Nanobody variants against the antirestriction protein ArdA

The target is the antirestriction protein ArdA from Eubacteriales, possibly a single domain of it.

Target sequence: MDAESNDYRITEMELPFAEEVDEDTTVDRLNDFYYTYESLPADLKEDYGELMCHFTSLEELHQHRHDIIHYSWCKNMADVAKHLLDNDPAFAELDERLARYFDFEAYGQYLDDNGKFIETEHGIYELP

Starting nanobody, numbered sequentially along the chain, as is the target: QVQLQESGGGSVQAGGSLRLSCVASGSTFNIINMDWYRQAPGKQRELVAGIIIGSRTYYGDFVKGRFTISRDNAKNTVYLQMDSLKPEDTAVYYCAADERVGPGPTTAYWGHGTQVTVSS

Structure prediction before any mutation:
Amino acid sequence: MDAESNDYRITEMELPFAEEVDEDTTVDRLNDFYYTYESLPADLKEDYGELMCHFTSLEELHQHRHDIIHYSWCKNMADVAKHLLDNDPAFAELDERLARYFDFEAYGQYLDDNGKFIETEHGIYELP
Amino acid sequence: QVQLQESGGGSVQAGGSLRLSCVASGSTFNIINMDWYRQAPGKQRELVAGIIIGSRTYYGDFVKGRFTISRDNAKNTVYLQMDSLKPEDTAVYYCAADERVGPGPTTAYWGHGTQVTVSS
């Protein structure tokens, strides 16, 4: 037990990974959690709480840190759909008159139904 | 700037072994993490192994003890020892490094990759 854990309440309350820590956690293990968290890209740290709803542990989030796509400029799935299609050569070849009436909201819903997307105040994340 | 150069790839029969090396050069003082990834044709890139400098190593689920990552701190070099190789391990293997300067954002650098081919 961390007998000093009551004196470490700032650490538990101020650390985003506090749920990984209990009375059996050694100092070496706590350092491992800290370094793992600090190794995350800044945007993943900022949205850590919401991202962790979709991973079983800090280690799992960290292992996938380069597989998460952050659409920081996208407010909704229609924005994601437009971004992806704007970068799709097949869509670029579509007649402009047909492309102008394309339903990005519907395609965005299709993407959301067939993928793992989460909305945060800092944009949309696509999870692996 | 950080430059990464992989080496040690090649062809081997199933059950064989290879040792990959990745040498980091340039402004390497602020590297906090080094990883190996792989990508086979038509597949998504996937984590093979990684090391948080001064802390721990980790492995992708498919590794199942067959690969070992290690680091030579003096040379800014990471190694991937690959044993019991299977045809499914055929891929281009990429080295990656994460750099963080002070409280700033993390920047990822990628090598150009080295081909590993495992024949049955």

None of these binders has been made or assayed, and all structures and effects on binding are computed predictions.

1. The binder receives N33->V in CDR1 and A108->S in CDR3. N33 lies at the fringe of target S39, H62 and R65, and A108 grazes target H66. By the score, the variant is superior to the starting design, and it becomes the current lead. Both new side chains keep the same faint contacts, so the interface offers no clear explanation, and this comparison cannot divide the credit.

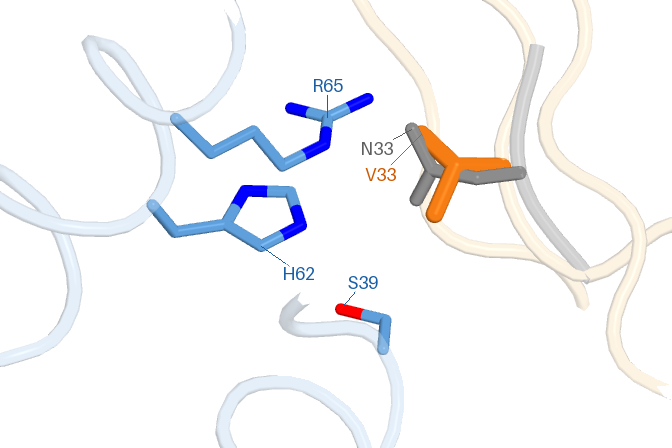
Binder N33->V beside target S39, H62 and R65, with the old side chain in gray, the new one in orange and target residues in blue. Dashes in these pictures mark polar contacts in a single prediction; the text counts only contacts that most of the models share.

2. Binder R56, in CDR2, packs against target D32 and E59, hydrogen-bonds to target T36 and lies near the like charge of target R29. With R56->Y, the variant scores level with the current lead, which is retained. Tyrosine keeps the D32 contact and the T36 bond but leaves E59. Relief from repulsion by R29 may offset that loss.

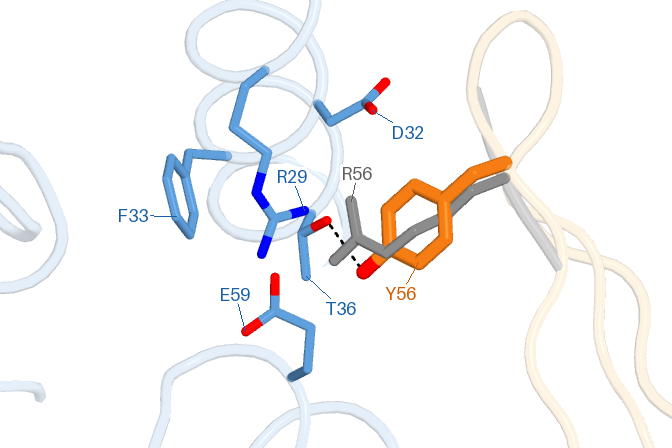
Binder R56->Y with target R29, D32, F33, T36 and E59.

3. The mutation I52->L alters a CDR2 residue of the binder that rests on target Y35, T36 and H62. The result is far inferior by the score and is dropped. No reliable binding arrangement is predicted. Leucine has the same volume as isoleucine but branches farther from the backbone, so shape probably matters while this position lies against all three target residues.

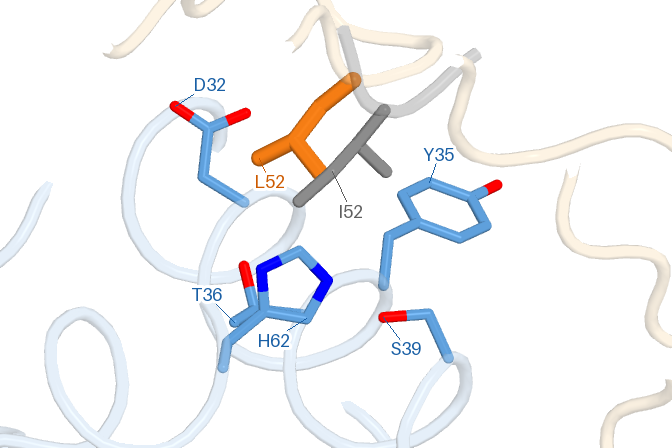
Binder I52->L with target D32, Y35, T36, S39 and H62.

4. V33->N restores the binder's original residue at a position that only brushes target S39, H62 and R65, while S108 stays. The score places this variant far below the current lead, and valine is kept. The model no longer settles on a pose. This suggests that valine matters to the gain in variant 1, though its sparse contacts do not show why.

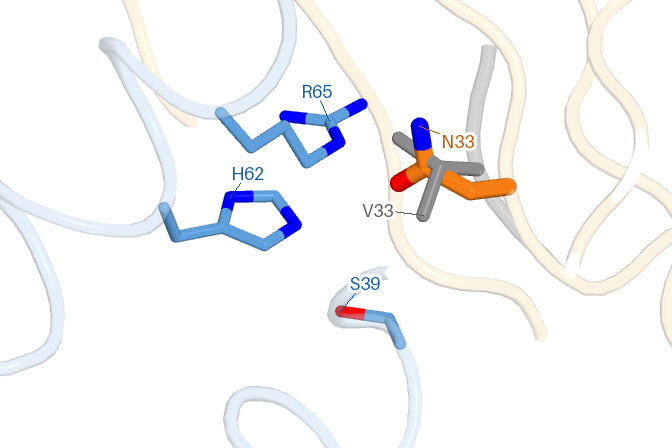
Binder V33->N with target S39, H62 and R65.

5. Y58->R in CDR2 is paired with S108->Q in CDR3. Binder Y58 lies against target H62 and Q63 and hydrogen-bonds to target R65, whereas S108 just reaches target H66. The pair is markedly inferior by the score and is discarded. The complex has no dependable geometry. Trading an aromatic ring for a positive charge near R65 is a plausible cause, but the glutamine may also contribute.

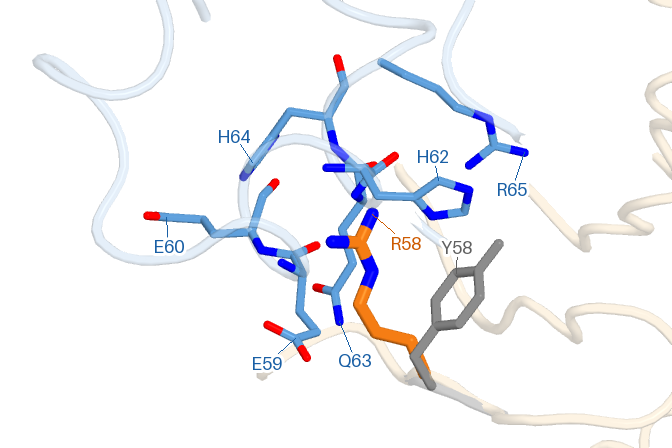
Binder Y58->R, overlaid on the earlier design's pose, with target E59, H62, Q63 and R65.

6. This variant combines I32->T, D35->E and Y59->H. Binder I32 packs against target S39, binder D35 forms a salt bridge with target R65, and binder Y59 grazes target Q63. It is inferior to the current lead by the score, and none of the mutations is kept. E35 preserves the salt bridge and H59 the faint contact, but T32 has no lasting partner, and binder D98 loses its hydrogen bond to target H66. Either the smaller residue at 32 or a longer acid disturbing the neighbourhood of D98 could be responsible.

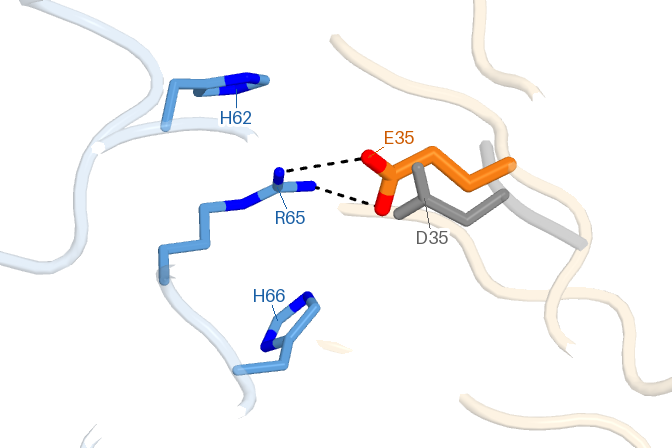
Binder D35->E with target H62, R65 and H66.

7. All three CDRs change, through I32->R, I52->T and S108->G. In the current lead, I32 contacts target S39, I52 sits against target Y35, T36 and H62, and S108 skims target H66. By the score the combination is greatly inferior, so the lead stands. No convincing pose emerges. Two hydrophobic packing residues have become charged or polar, which is a likely cost, although no single mutation can be blamed.

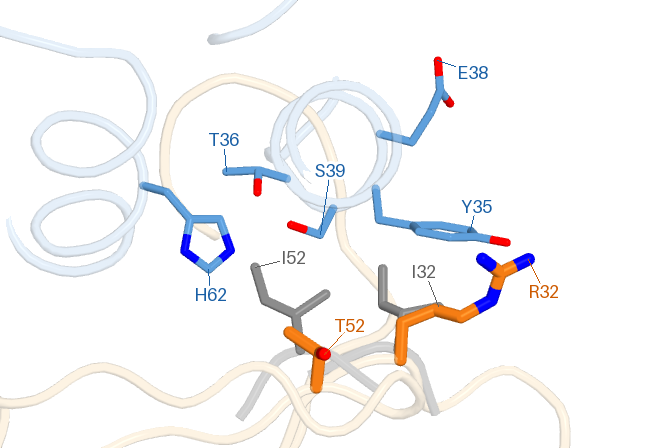
Binder I52->T and I32->R, overlaid on the earlier design's pose, with target Y35, T36, E38, S39 and H62.

8. The binder takes Y59->W and D98->Y. Y59 has only a glancing contact with target Q63, while D98, in CDR3, makes a salt bridge to target R65 and a hydrogen bond to target H66. The variant proves far inferior by the score and is set aside. Its placement on the target is uncertain. Tyrosine cannot supply the charge that pairs with R65 and needs much more room, making D98->Y the likelier cause, though the tryptophan is not examined alone.

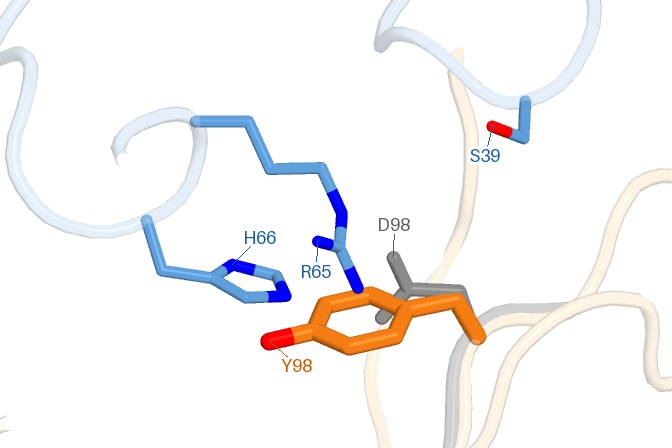
Binder D98->Y, overlaid on the earlier design's pose, with target S39, R65 and H66.

9. I32->L changes the branching of the binder's CDR1 residue that packs against target S39. The score rates it superior, and it becomes the current lead. Leucine keeps that contact, and binder V33 now packs there too. In CDR3, R100 gains a hydrogen bond to the backbone of target L40, and T106 meets target P41. Leucine may let both loops settle more closely around the end of this target helix.

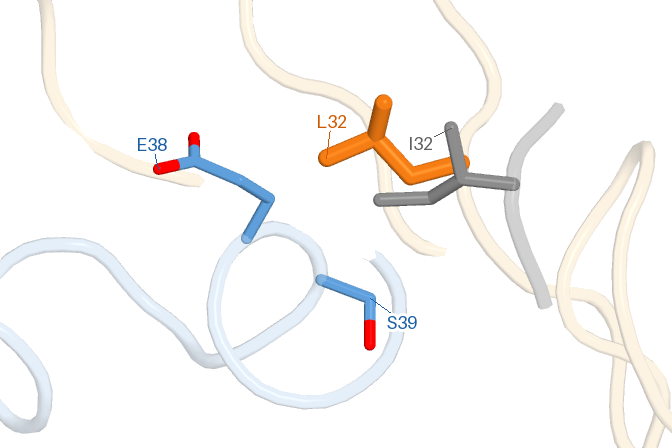
Binder I32->L with target E38 and S39.

10. Binder G54, in CDR2, has no persistent contact with the target. With G54->T the design is superior by the score and takes over as the current lead. Threonine packs against target N31, D32 and Y35 and hydrogen-bonds to D32. Binder L32 extends to target Y35 and E38, and binder V33 to target H62, while binder I52 gives up its packing on Y35, T36 and H62. A small hydroxyl-bearing side chain appears to give CDR2 a new anchor on the helix, shifting the load away from position 52.

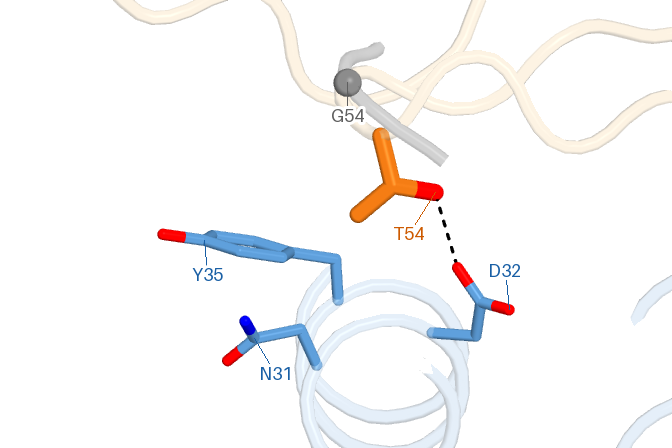
Binder G54->T, with the old binder overlaid on the new pose, beside target N31, D32 and Y35.

11. The mutations are I53->V, T54->S and R100->L. Binder I53 rests on target Y35, T54 holds the contacts just described, and R100 forms a salt bridge with target E38 near the like charge of target K45. The score is essentially unchanged, and the current lead remains. V53 still contacts Y35, and S54 keeps the D32 hydrogen bond and the packing on D32 and Y35, while L100 hardly reaches E38. Elsewhere, binder I52 and R56 regain target T36, binder L32 leaves Y35, and binder T106 loses a bond to the target L40 backbone. Serine may suffice because it retains the hydroxyl, although gains and losses could be cancelling.

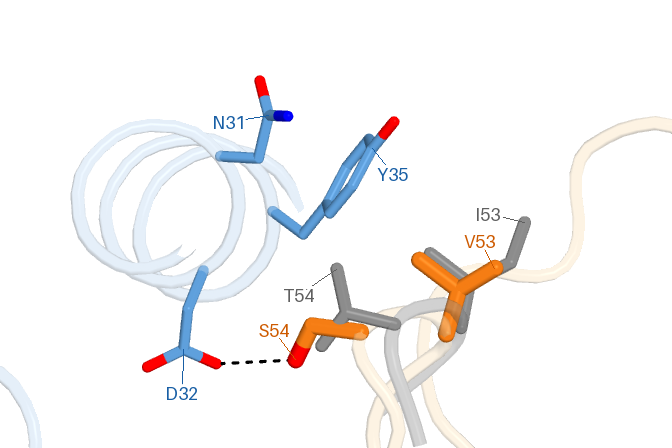
Binder T54->S and I53->V with target N31, D32 and Y35.

12. Y58->S replaces the binder ring that lies against target H62 and Q63. This variant is far inferior by the score and is not pursued. The prediction yields no trustworthy complex. Serine retains a hydroxyl but cannot span the same distance or cover the same surface, so the bulk of the ring seems to be needed.

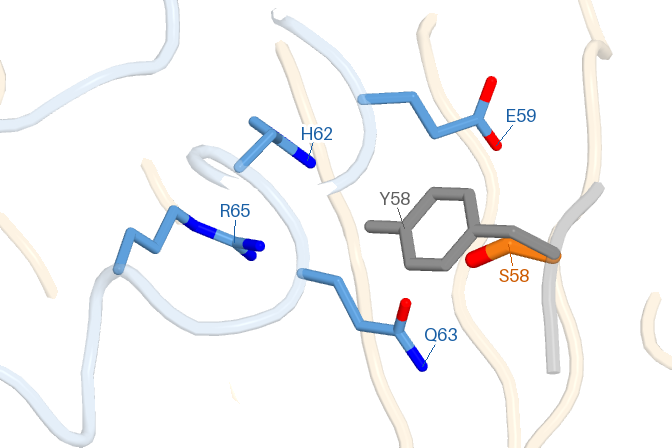
Binder Y58->S with target E59, H62, Q63 and R65.

13. T54->A trims the binder side chain that packs on target N31, D32 and Y35 and hydrogen-bonds to D32. By the score it is inferior by a wide margin, and threonine stays. Alanine merely brushes Y35. Binder L32 also loses Y35, and binder T106 loses its contacts with target S39 and the E38 backbone. Renewed contacts of binder I52 with target T36 and H62, and of binder Y58 with target R65, evidently do not compensate. Together with the tolerated serine, this points to the hydrogen bond with D32 as the main asset of position 54.

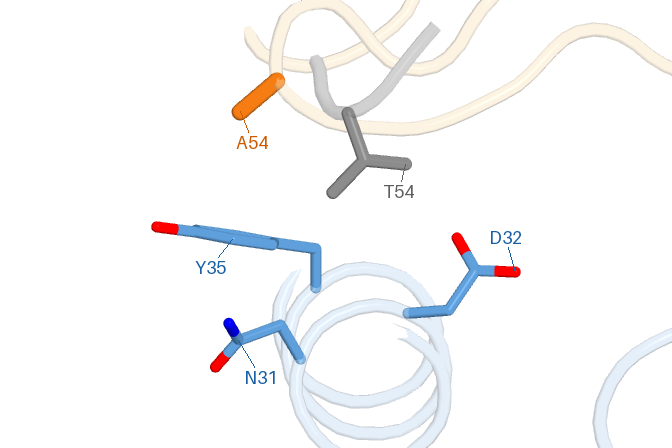
Binder T54->A with target N31, D32 and Y35.

14. Y58->M puts a long, flexible side chain where the binder's tyrosine meets target H62 and Q63. The score finds it strongly inferior, leaving the current lead in place. No well-defined pose is obtained. As neither serine nor methionine substitutes, the site probably favors the flat ring of tyrosine, perhaps along with its hydroxyl, over general polarity or hydrophobicity.

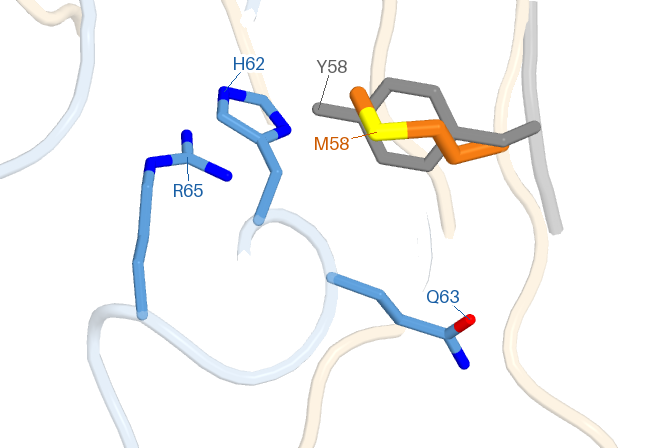
Binder Y58->M with target H62, Q63 and R65.

15. R56->Y is applied to the current lead, in which binder R56 now forms salt bridges with target D32 and E59 while remaining near target R29. The variant is comparable by the score, and arginine is retained. Tyrosine packs against all three residues and hydrogen-bonds to E59. This patch carries both charges, so a neutral ring may recover in packing and reduced repulsion what it gives up in salt bridges.

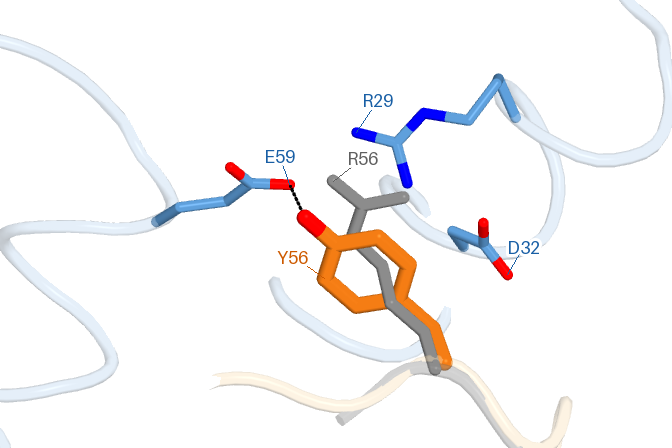
Binder R56->Y with target R29, D32 and E59.

16. L32->Q and D35->K enter CDR1 together. Binder L32 packs against target Y35, E38 and S39, and binder D35 pairs with target R65. A far inferior score follows, and both are rejected. The model cannot place the binder with confidence. Lysine would set a positive charge against R65 where an acid had been, and glutamine makes a packing residue polar, so either or both may account for the result.

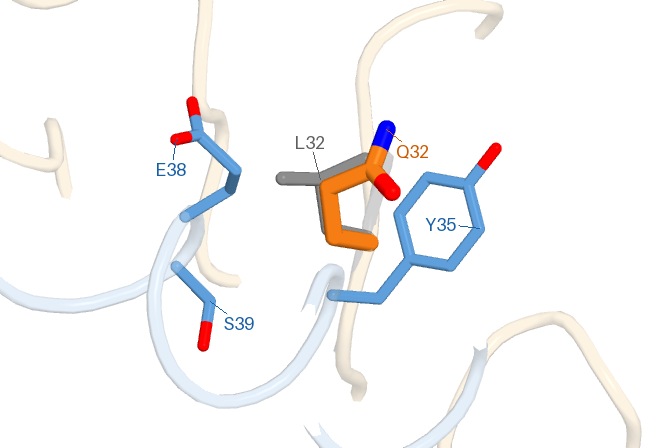
Binder L32->Q, overlaid on the earlier design's pose, with target Y35, E38 and S39.

17. R100->L, on its own, replaces the binder arginine that pairs with target E38 and lies close to target K45. The variant is neither superior nor inferior by the score to any real degree, so the current lead is unchanged. Leucine only grazes E38, and binder T106 loses its bond to the target L40 backbone. The salt bridge seems to bring little net benefit, possibly because repulsion from K45 offsets it.

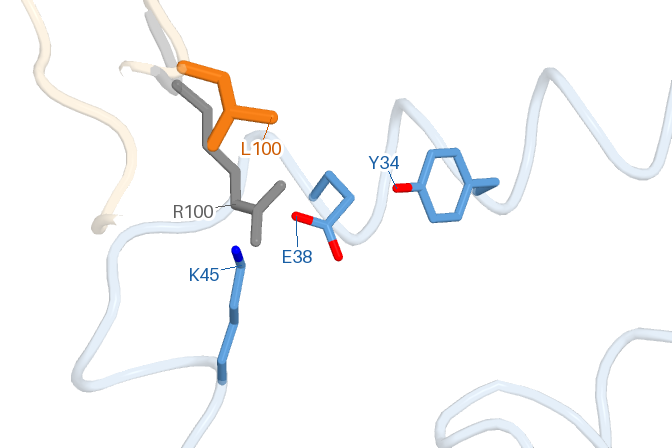
Binder R100->L with target Y34, E38 and K45.

18. I52->L accompanies P105->T and T106->V in CDR3. Binder I52 now only skims target D32 and T36, and P105 grazes target A42. T106 packs on target S39 and hydrogen-bonds to the backbone of target E38 and L40. This variant is superior by the score and becomes the current lead. L52 packs against D32, T105 lightly touches target K45, and V106 keeps the S39 contact without the hydrogen bonds. The backbone of binder G104 gains a bond to K45, binder R100 is no longer close to that lysine, and binder V33 leaves target H62. Removing proline may let CDR3 rearrange, but the three effects cannot be separated. Leucine at 52, so costly in variant 3, is perhaps accommodated because that position no longer packs against Y35, T36 and H62.

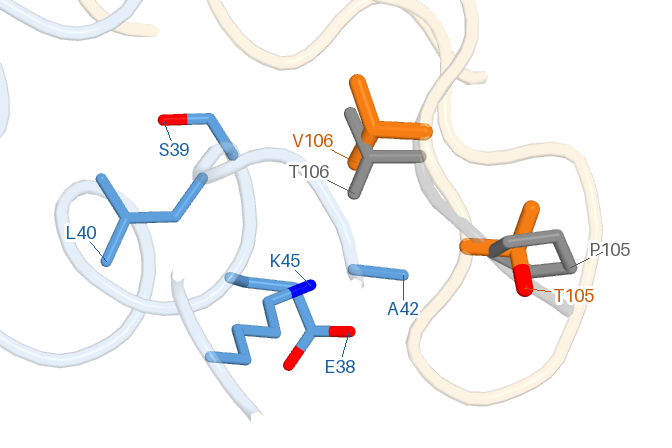
Binder T106->V and P105->T with target E38, S39, L40, A42 and K45.

Variant 18 is the best design overall. It is far superior to the starting nanobody by the score, and its interface is predicted with confidence. It carries I32->L, N33->V, I52->L, G54->T, P105->T, T106->V and A108->S.

Final sequence: QVQLQESGGGSVQAGGSLRLSCVASGSTFNILVMDWYRQAPGKQRELVAGILITSRTYYGDFVKGRFTISRDNAKNTVYLQMDSLKPEDTAVYYCAADERVGPGTVTSYWGHGTQVTVSS

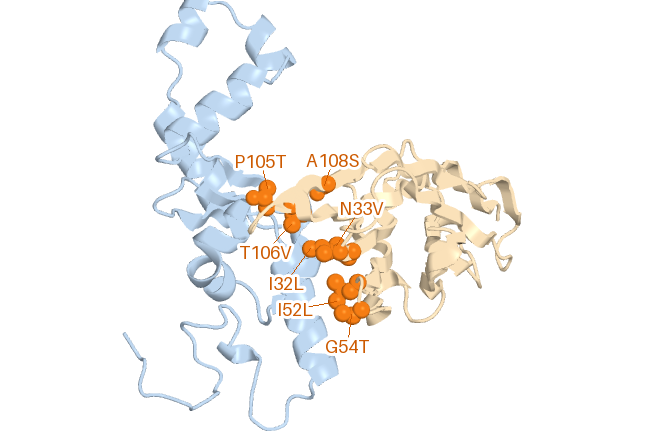
The whole final complex, with the target in pale blue, the binder in pale orange and side chains that differ from the start as orange spheres.

The predictions favor a binder that holds two helical stretches of ArdA. On the stretch from target H62 to H66, they favor tyrosine at binder position 58 against H62 and Q63, and aspartates at binder positions 35 and 98 facing R65, with D98 also bonding to H66. Binder framework residues Y37, R45, L47 and W110 complete this side of the modelled interface, though none is varied here.

On the stretch from target N31 to S39, they favor a small hydroxyl-bearing residue at binder position 54 to bond with target D32, preferably threonine or serine. Hydrophobic side chains suit the surrounding binder positions: leucine at 32, valine at 33, and isoleucine or valine at 53 against target Y35. The choice between isoleucine and leucine at 52 depends on the rest of the binder. There is more freedom where the target presents mixed charges, with arginine or tyrosine accepted at binder position 56 and arginine or leucine at 100.

The predictions argue against serine or methionine at binder position 58, alanine at 54 and a return to asparagine at 33. Less directly, since these mutations occur only in combinations, they also disfavor polar or charged residues at binder position 32 and the removal or reversal of either negative charge facing target R65.